# A nanobody against a Salisediminibacterium DUF1659 protein

The starting design is a nanobody (VHH) that sits across a helix of its target, a DUF1659 domain-containing protein from Salisediminibacterium. CDR1 touches the helix, CDR2 reaches over it to a neighbouring strand and loop, and CDR3 and the framework gather around its far end.

Target sequence: MADMTNTRLSLTFYDGEDEFGQAVSSVRHFNNVDTGASNAALANVAQAIAGLQTRPLIDLNRNNTYQLEQ

Starting nanobody: QVQLVESGGGLVQAGDSLRLSCAASGRTFSDDNMGWFRQALGKEREFVAVILAVISETYYTDSVKGRFTISRDNAKNTVYLQMNSLKPEDTAVYYCARGFRIYYSGGRHTAYSKYWGQGTQVTVSS

Computed backbone of the complex, before any changes:
Amino acid sequence: MADMTNTRLSLTFYDGEDEFGQAVSSVRHFNNVDTGASNAALANVAQAIAGLQTRPLIDLNRNNTYQLEQ
Amino acid sequence: QVQLVESGGGLVQAGDSLRLSCAASGRTFSDDNMGWFRQALGKEREFVAVILAVISETYYTDSVKGRFTISRDNAKNTVYLQMNSLKPEDTAVYYCARGFRIYYSGGRHTAYSKYWGQGTQVTVSS
Repeated sequence: MADMTNTRLSLTFYDGEDEFGQAVSSVRHFNNVDTGASNAALANVAQAIAGLQTRPLIDLNRNNTYQLEQ
Repeated sequence: QVQLVESGGGLVQAGDSLRLSCAASGRTFSDDNMGWFRQALGKEREFVAVILAVISETYYTDSVKGRFTISRDNAKNTVYLQMNSLKPEDTAVYYCARGFRIYYSGGRHTAYSKYWGQGTQVTVSS
């Protein structure tokens, strides 16, 4: 059984458009995420962060790192 | 089924500190975002502080930044609000909330929750 050693949560926000009309976005990463957290709990966290600031949330990603060998 | 019990309110003087507690019952506390909200007489309930589940992030309304600190103890199913340098404008009933949703629309925050506590009164005299 592989051990999950790290979880990163990444939120992508829409920041408007540049001078050429292309979408500008930014990503916030959270690296100290409880690896046991459910996807539902992480979605609720992302909703709360989005609701506490003005930029629209346009993407949400979870990245898990597993150690395959002891 | 879920109960939230606030405590720690009272009558204090401007500049004093208070520590509010909110004990949650019934189910796994650690997966829920927790928050403190307050309602002054004749006003709408407003967000004060939020502590997020599963990550170490806290957020505060501007008027309390640097004075209030939210914290949680998952082993005790309890959230706290340490309120320092209290001002008369902090006078309100303080409510604990669990599993709430916050929406930002039209330049305003709107918060909805299925589970609110009964509230604890904080009165700050000048």

All structures and outcomes here come from computational prediction, with no experimental check. Numbering is sequential along each chain and follows no antibody scheme. Each step mutates the template, the leading nanobody so far, and is compared with it. Residues belong to the binder unless marked as the target's.

## CDR3 along the helix

If the binder takes on arginine 101 to proline, its predicted engagement with the target is severely impaired. Arg101 rests against target Gln47, whereas the variant has no reliable placement. Proline restricts the backbone and may distort CDR3. The template stays.

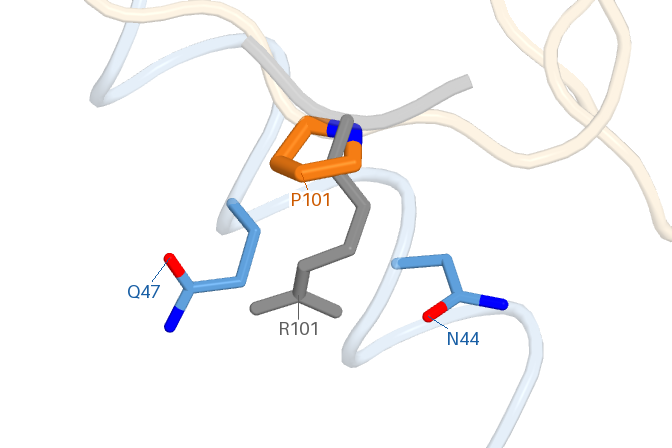
Arginine 101 to proline near target Asn44 and Gln47, with the old side chain gray, the new one orange and target residues blue. These views use one predicted model apiece and draw its polar contacts as dashes; the discussion ignores those that don't recur across predictions.

Owing to histidine 109 to leucine, the modelled complex weakens. His109 lies against target Leu52, and with leucine the binder's position becomes uncertain. Leucine could offer nonpolar contact, so the ring's shape or hydrogen bonding may be what is missed. His109 is kept.

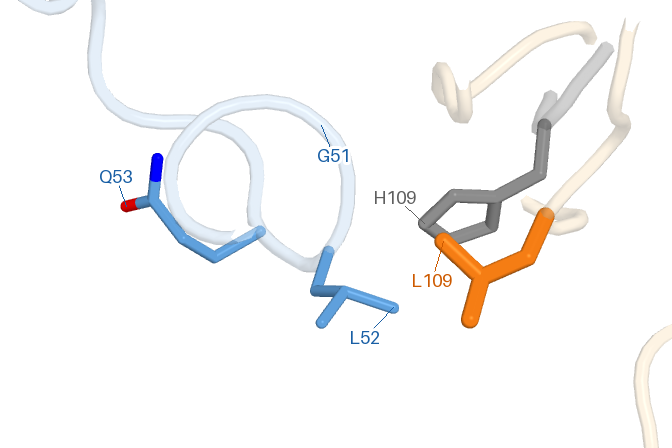
Histidine 109 to leucine near target Gly51, Leu52 and Gln53.

## CDR2 and CDR1 on the helix face

The variant valine 54 to isoleucine is predicted to be affinity-enhancing. In CDR2, Val54 touches target Ala37 and forms a backbone hydrogen bond with target Asp34. Ile54 lacks that bond but extends to target Ala41 and Leu42. Its extra carbon plausibly covers more nonpolar surface, outweighing contacts lost between Ile55 and target Val33 and between Tyr59 and target Ile49. This becomes the template.

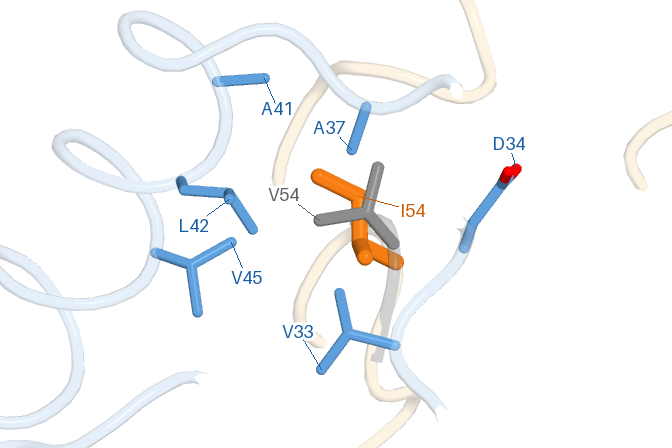
Valine 54 to isoleucine among target Val33, Asp34, Ala37, Ala41, Leu42 and Val45.

With leucine 52 to phenylalanine, engagement will likely be greatly impaired. The binder's Leu52 meets target Ile49, but the variant finds no dependable fit. The larger ring may be hard to accommodate in these surroundings, and the template is unchanged.

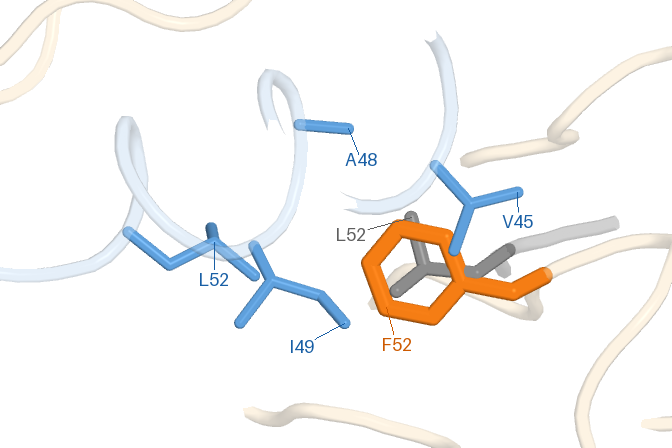
Leucine 52 to phenylalanine near target Val45, Ala48, Ile49 and Leu52.

When leucine 52 to phenylalanine is joined by serine 56 to asparagine, the predicted complex weakens. Phe52 now spreads beyond target Ile49 to target Val45, Ala48 and Leu52, and Asn56 grazes target Asn32, where serine had no lasting contact. Ile54 and Ile55 gain contacts too. However, Asn33 loses its hydrogen bond to the backbone of target Asn44, Tyr59 its bond to target Arg28, and Val50 its contact with target Leu52. The ring seems to settle at its neighbours' expense, and neither mutation is kept.

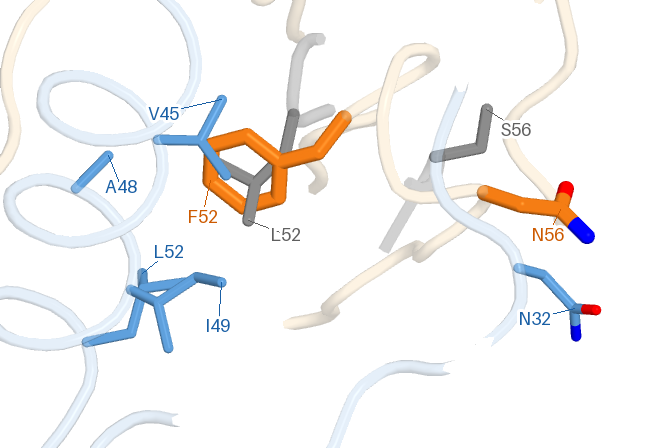
Leucine 52 to phenylalanine and serine 56 to asparagine, with target Asn32, Val45, Ala48, Ile49 and Leu52.

The pair asparagine 33 to threonine and glutamate 57 to valine is predicted to be strongly affinity-lowering. In the template, Asn33 bonds to the backbone of target Asn44, while Glu57 lies against target Phe30 and forms a salt bridge with target Arg28. The variant has no trustworthy placement. Threonine is shorter and valine uncharged, so either mutation could be responsible, and both are dropped.

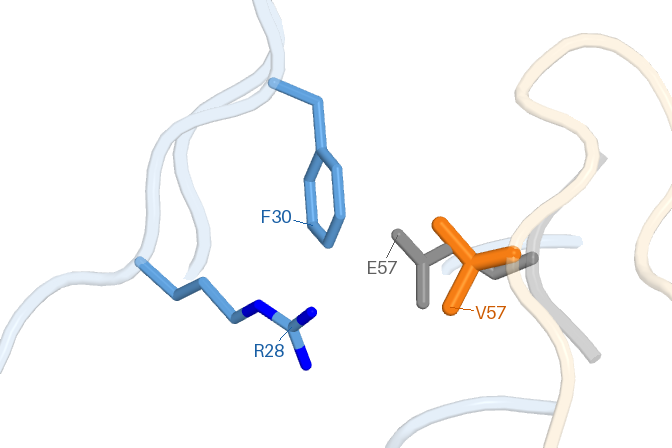
Glutamate 57 to valine beside target Arg28 and Phe30.

If the binder takes on serine 56 to asparagine alone, engagement will likely be preserved. Neither residue holds a lasting target contact, which suggests that phenylalanine caused the loss when the two mutations were paired. The template keeps serine.

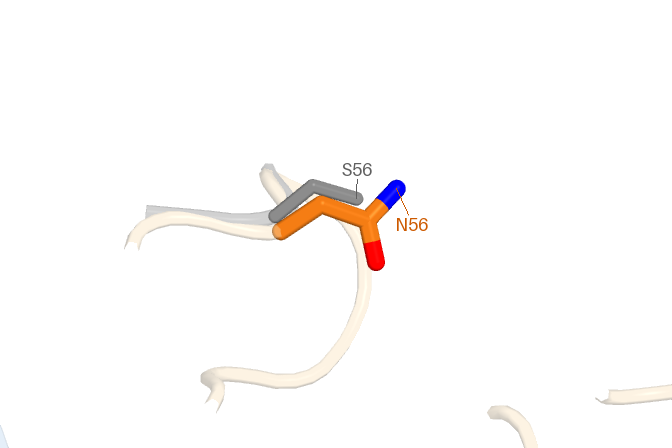
Serine 56 to asparagine, with no target residue close enough to draw.

Owing to asparagine 33 to phenylalanine together with leucine 52 to phenylalanine, the modelled complex strengthens. Phe33 trades the hydrogen bond for packing against target Asn44, Val45 and Ala48, and Phe52 covers target Val45, Ala48, Ile49 and Leu52. Ile54 regains its backbone bond to target Asp34 and reaches target Val45, while Ile55 recovers target Val33. Val50 leaves target Leu52, and Arg101 and Ile102 let go of target Gln47.

Phe52 alone was unfavorable, so its value appears to depend on its neighbour: the rings may form one nonpolar surface over the small target Ala48. Phe33 is not tested without Phe52, so the gain belongs to the pair, which enters the template.

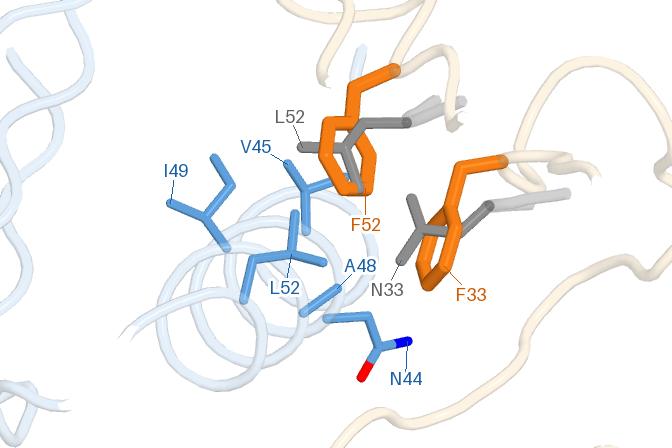
Asparagine 33 and leucine 52, each to phenylalanine, against target Asn44, Val45, Ala48, Ile49 and Leu52.

## Nonpolar contacts across the three loops

The variant combining phenylalanine 52 to threonine with histidine 109 to serine is predicted to be sharply affinity-lowering. No credible arrangement emerges. Threonine is probably too small to cover the helix as Phe52 does, and serine may not replace His109, which now both touches target Leu52 and bonds to its backbone. Their shares of the loss cannot be separated, and the template stays.

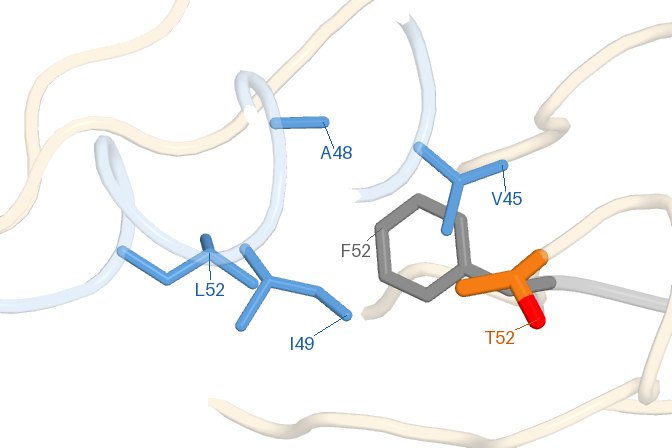
Phenylalanine 52 to threonine, laid onto the template's pose, near target Val45, Ala48, Ile49 and Leu52.

With phenylalanine 33 to serine and isoleucine 102 to leucine, engagement will likely be severely impaired. Phe33 covers target Asn44, Val45 and Ala48, and Ile102 meets target Gly51 and Leu52, but the variant cannot be placed with confidence. Replacing a ring with a small polar group is the more drastic change, though this step alone cannot assign the cause. Neither mutation is kept.

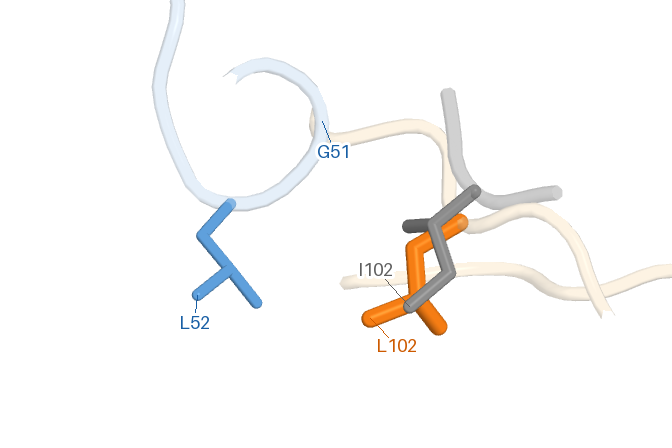
Isoleucine 102 to leucine beside target Gly51 and Leu52.

Owing to isoleucine 55 to asparagine and tyrosine 103 to alanine, the predicted complex weakens greatly. Its geometry is left uncertain. Ile55 nestles among target Phe30, Val33 and Val45, whereas Tyr103 only brushes target Gly51. An amide in that greasy pocket is the likelier problem, although tyrosine might also support CDR3. The template stays.

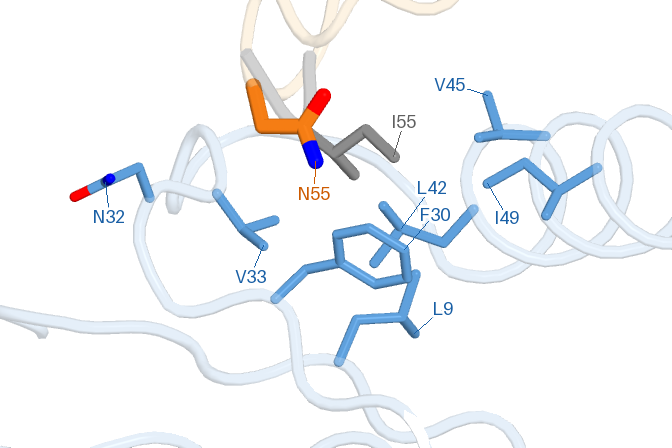
Isoleucine 55 to asparagine, laid onto the template's pose, among target Leu9, Phe30, Asn32, Val33, Leu42, Val45 and Ile49.

## The CDR2 edge and CDR3

Serine 56 to asparagine, tried on the present template, is predicted to be affinity-preserving. Ser56 now bonds to the backbone of target Asn32, a residue that Asn56 only skims. That bond seems to contribute little, and serine remains.

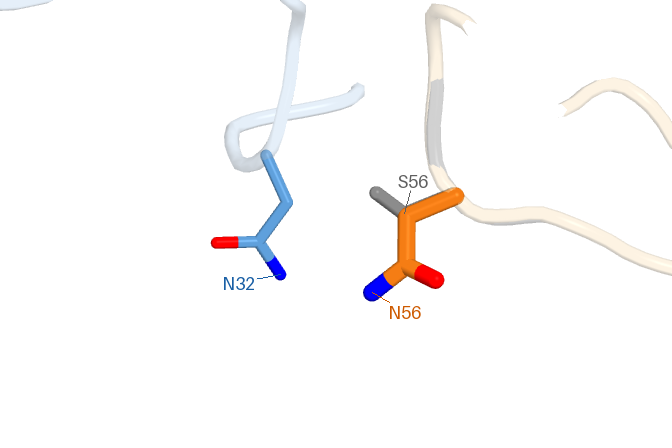
Serine 56 to asparagine beside target Asn32.

If the binder takes on threonine 110 to isoleucine, engagement will likely be preserved. Neither side chain keeps in touch with the target. Tyr104 gains a backbone hydrogen bond to target Gly51 without evident benefit, and the mutation is not adopted.

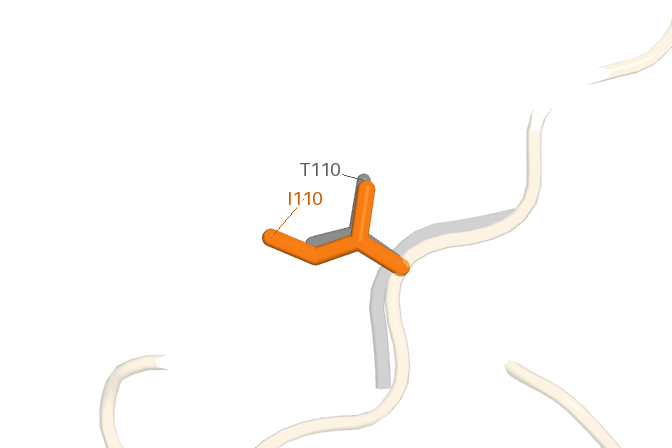
Threonine 110 to isoleucine, with no target residue within drawing range.

With isoleucine 102 to leucine alone, the modelled complex holds about as before. Both isomers meet target Gly51 and Leu52, so branching seems unimportant here. This points to serine 33 as the cause of the earlier paired loss. Ile102 stays.

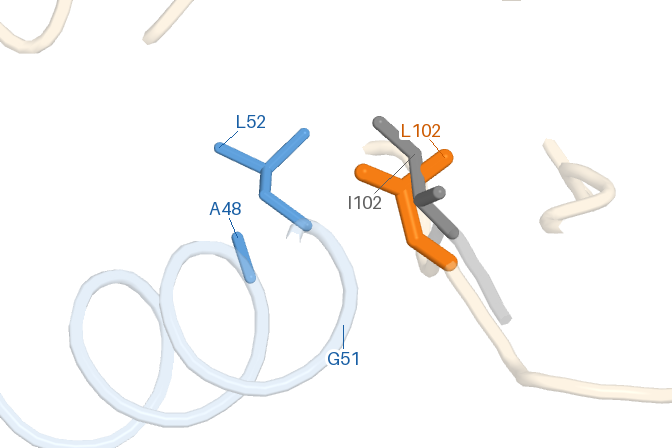
Isoleucine 102 to leucine near target Ala48, Gly51 and Leu52.

The variant arginine 101 to threonine is predicted to be affinity-preserving. Arg101 has no persistent target contact in this template, and neither does threonine. That fits the idea that proline disturbed the backbone, although it was tried on a different template. Arginine is retained.

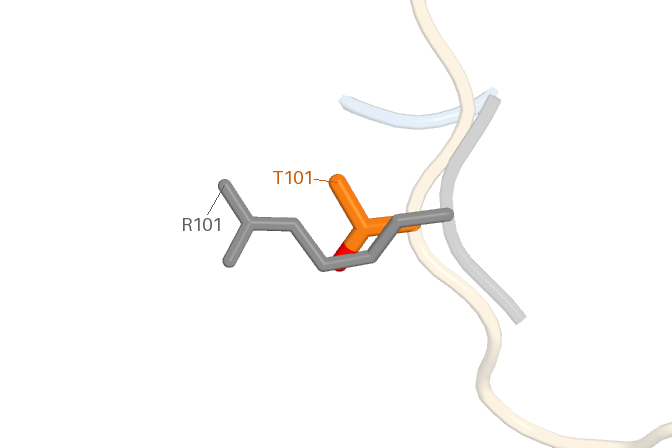
Arginine 101 to threonine, with no target residue near enough to show.

## The helix face and the adjoining pocket

With isoleucine 55 to phenylalanine, engagement will likely be greatly impaired. Ile55 fits among target Phe30, Val33 and Val45, while the variant lacks a convincing placement. Since both residues are nonpolar, the pocket probably limits size or shape. The template stays.

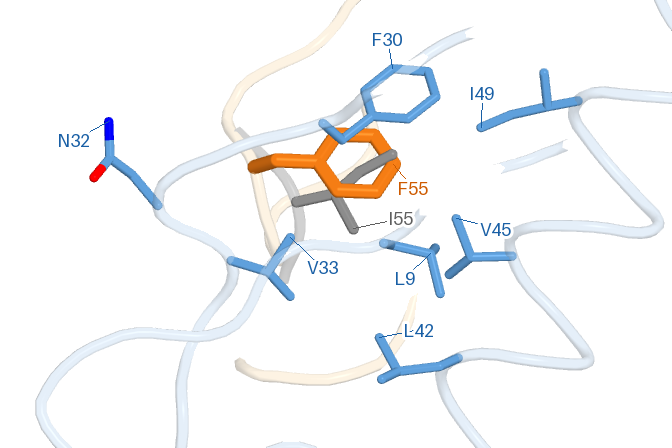
Isoleucine 55 to phenylalanine among target Leu9, Phe30, Asn32, Val33, Leu42, Val45 and Ile49.

Owing to phenylalanine 52 to tryptophan and isoleucine 54 to leucine, the predicted complex weakens greatly. Trp52 touches the same helix residues as Phe52. Leu54 keeps the backbone bond and lies against target Asp34 and Ala37, but loses target Ala41, Leu42 and Val45. Tyr59 also leaves target Ile49, while Tyr104 gains a backbone bond to target Gly51. Leucine's branching may fit poorly, or the bulky tryptophan may displace the loop. Both are discarded.

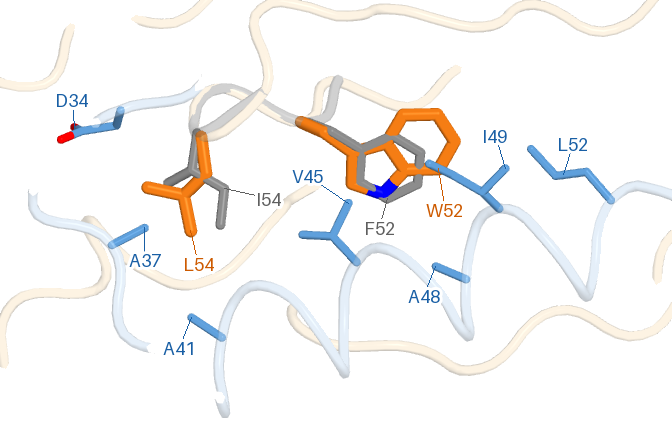
Phenylalanine 52 to tryptophan and isoleucine 54 to leucine, with target Asp34, Ala37, Ala41, Val45, Ala48, Ile49 and Leu52.

The pair isoleucine 54 to leucine and isoleucine 55 to arginine is predicted to be strongly affinity-lowering. The isoleucines cover nonpolar surface from target Phe30 to Val45, and without them no reliable arrangement appears. Burying arginine's charge would be costly, but leucine may also contribute. The template is unchanged.

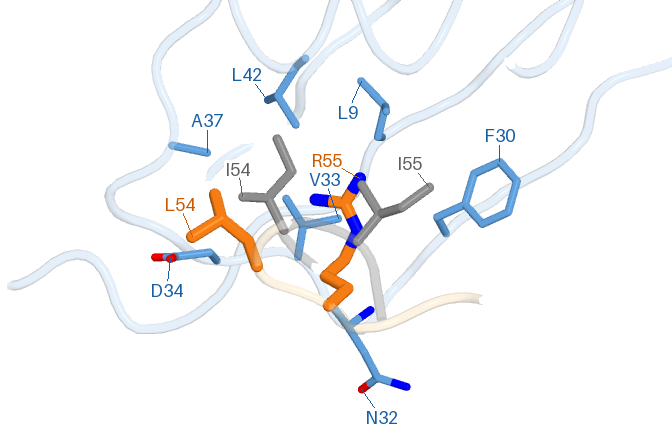
Isoleucine 54 to leucine and isoleucine 55 to arginine, laid onto the template's pose, near target Leu9, Phe30, Asn32, Val33, Asp34, Ala37 and Leu42.

If the binder takes on phenylalanine 33 to glutamine, engagement will likely be impaired. Gln33 makes only glancing contact with target Val45 and Ala48, where the ring sat firmly. Ile55 gains target Ile49, but Ile54 slips off target Ala41, Leu42 and Val45. Phe33 thus seems to help seat CDR2 as well, and it is kept.

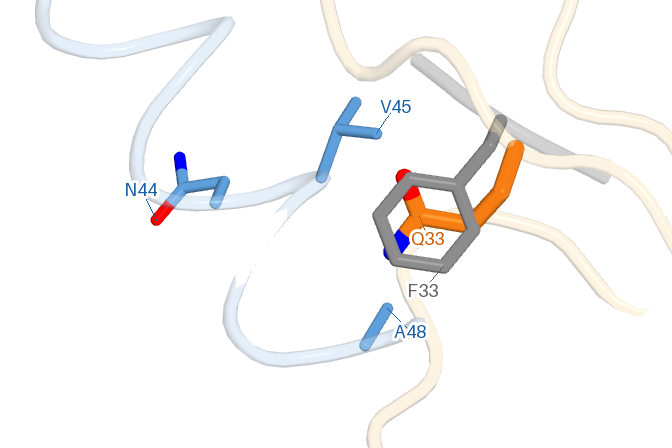
Phenylalanine 33 to glutamine near target Asn44, Val45 and Ala48.

## What the target asks of a binder

The best design carries valine 54 to isoleucine, asparagine 33 to phenylalanine and leucine 52 to phenylalanine. It is predicted to bind far better than the start, with moderate confidence in the modelled interface.

Final nanobody: QVQLVESGGGLVQAGDSLRLSCAASGRTFSDDFMGWFRQALGKEREFVAVIFAIISETYYTDSVKGRFTISRDNAKNTVYLQMNSLKPEDTAVYYCARGFRIYYSGGRHTAYSKYWGQGTQVTVSS

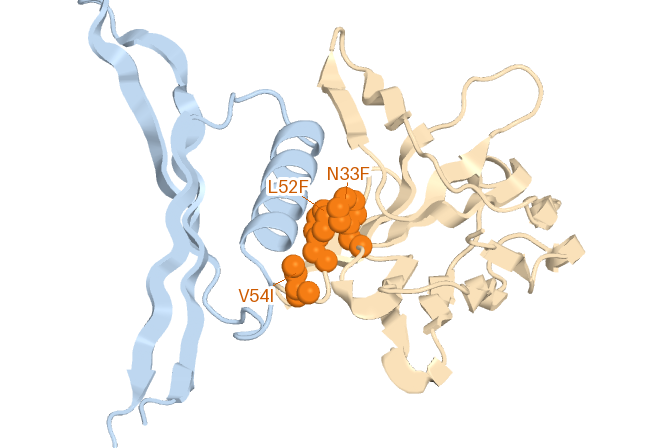
The final complex, with the target pale blue, the binder pale orange and side chains that differ from the start as orange spheres.

The predictions favor nonpolar cover of the target helix at Val45, Ala48, Ile49 and Leu52, supplied by phenylalanines together at binder positions 33 and 52. They favor isoleucine at 54, reaching target Ala41 and Leu42, and at 55, in the pocket by target Phe30 and Val33. Around this core, the modelled interface keeps His109, Phe47, Tyr59 and an aliphatic residue at 102 against target Leu52, and pairs the acidic Glu57 with target Arg28, though that salt bridge is never tested alone.

Positions 56, 101 and 110 tolerate some change without predicted gain. The predictions disfavor proline at 101, leucine at 109, phenylalanine at 55, and phenylalanine at 52 without its partner at 33. They also argue against polar replacements at 33 and, on the weaker evidence of paired mutations, against threonine or tryptophan at 52, leucine at 54 and polar or charged side chains at 55.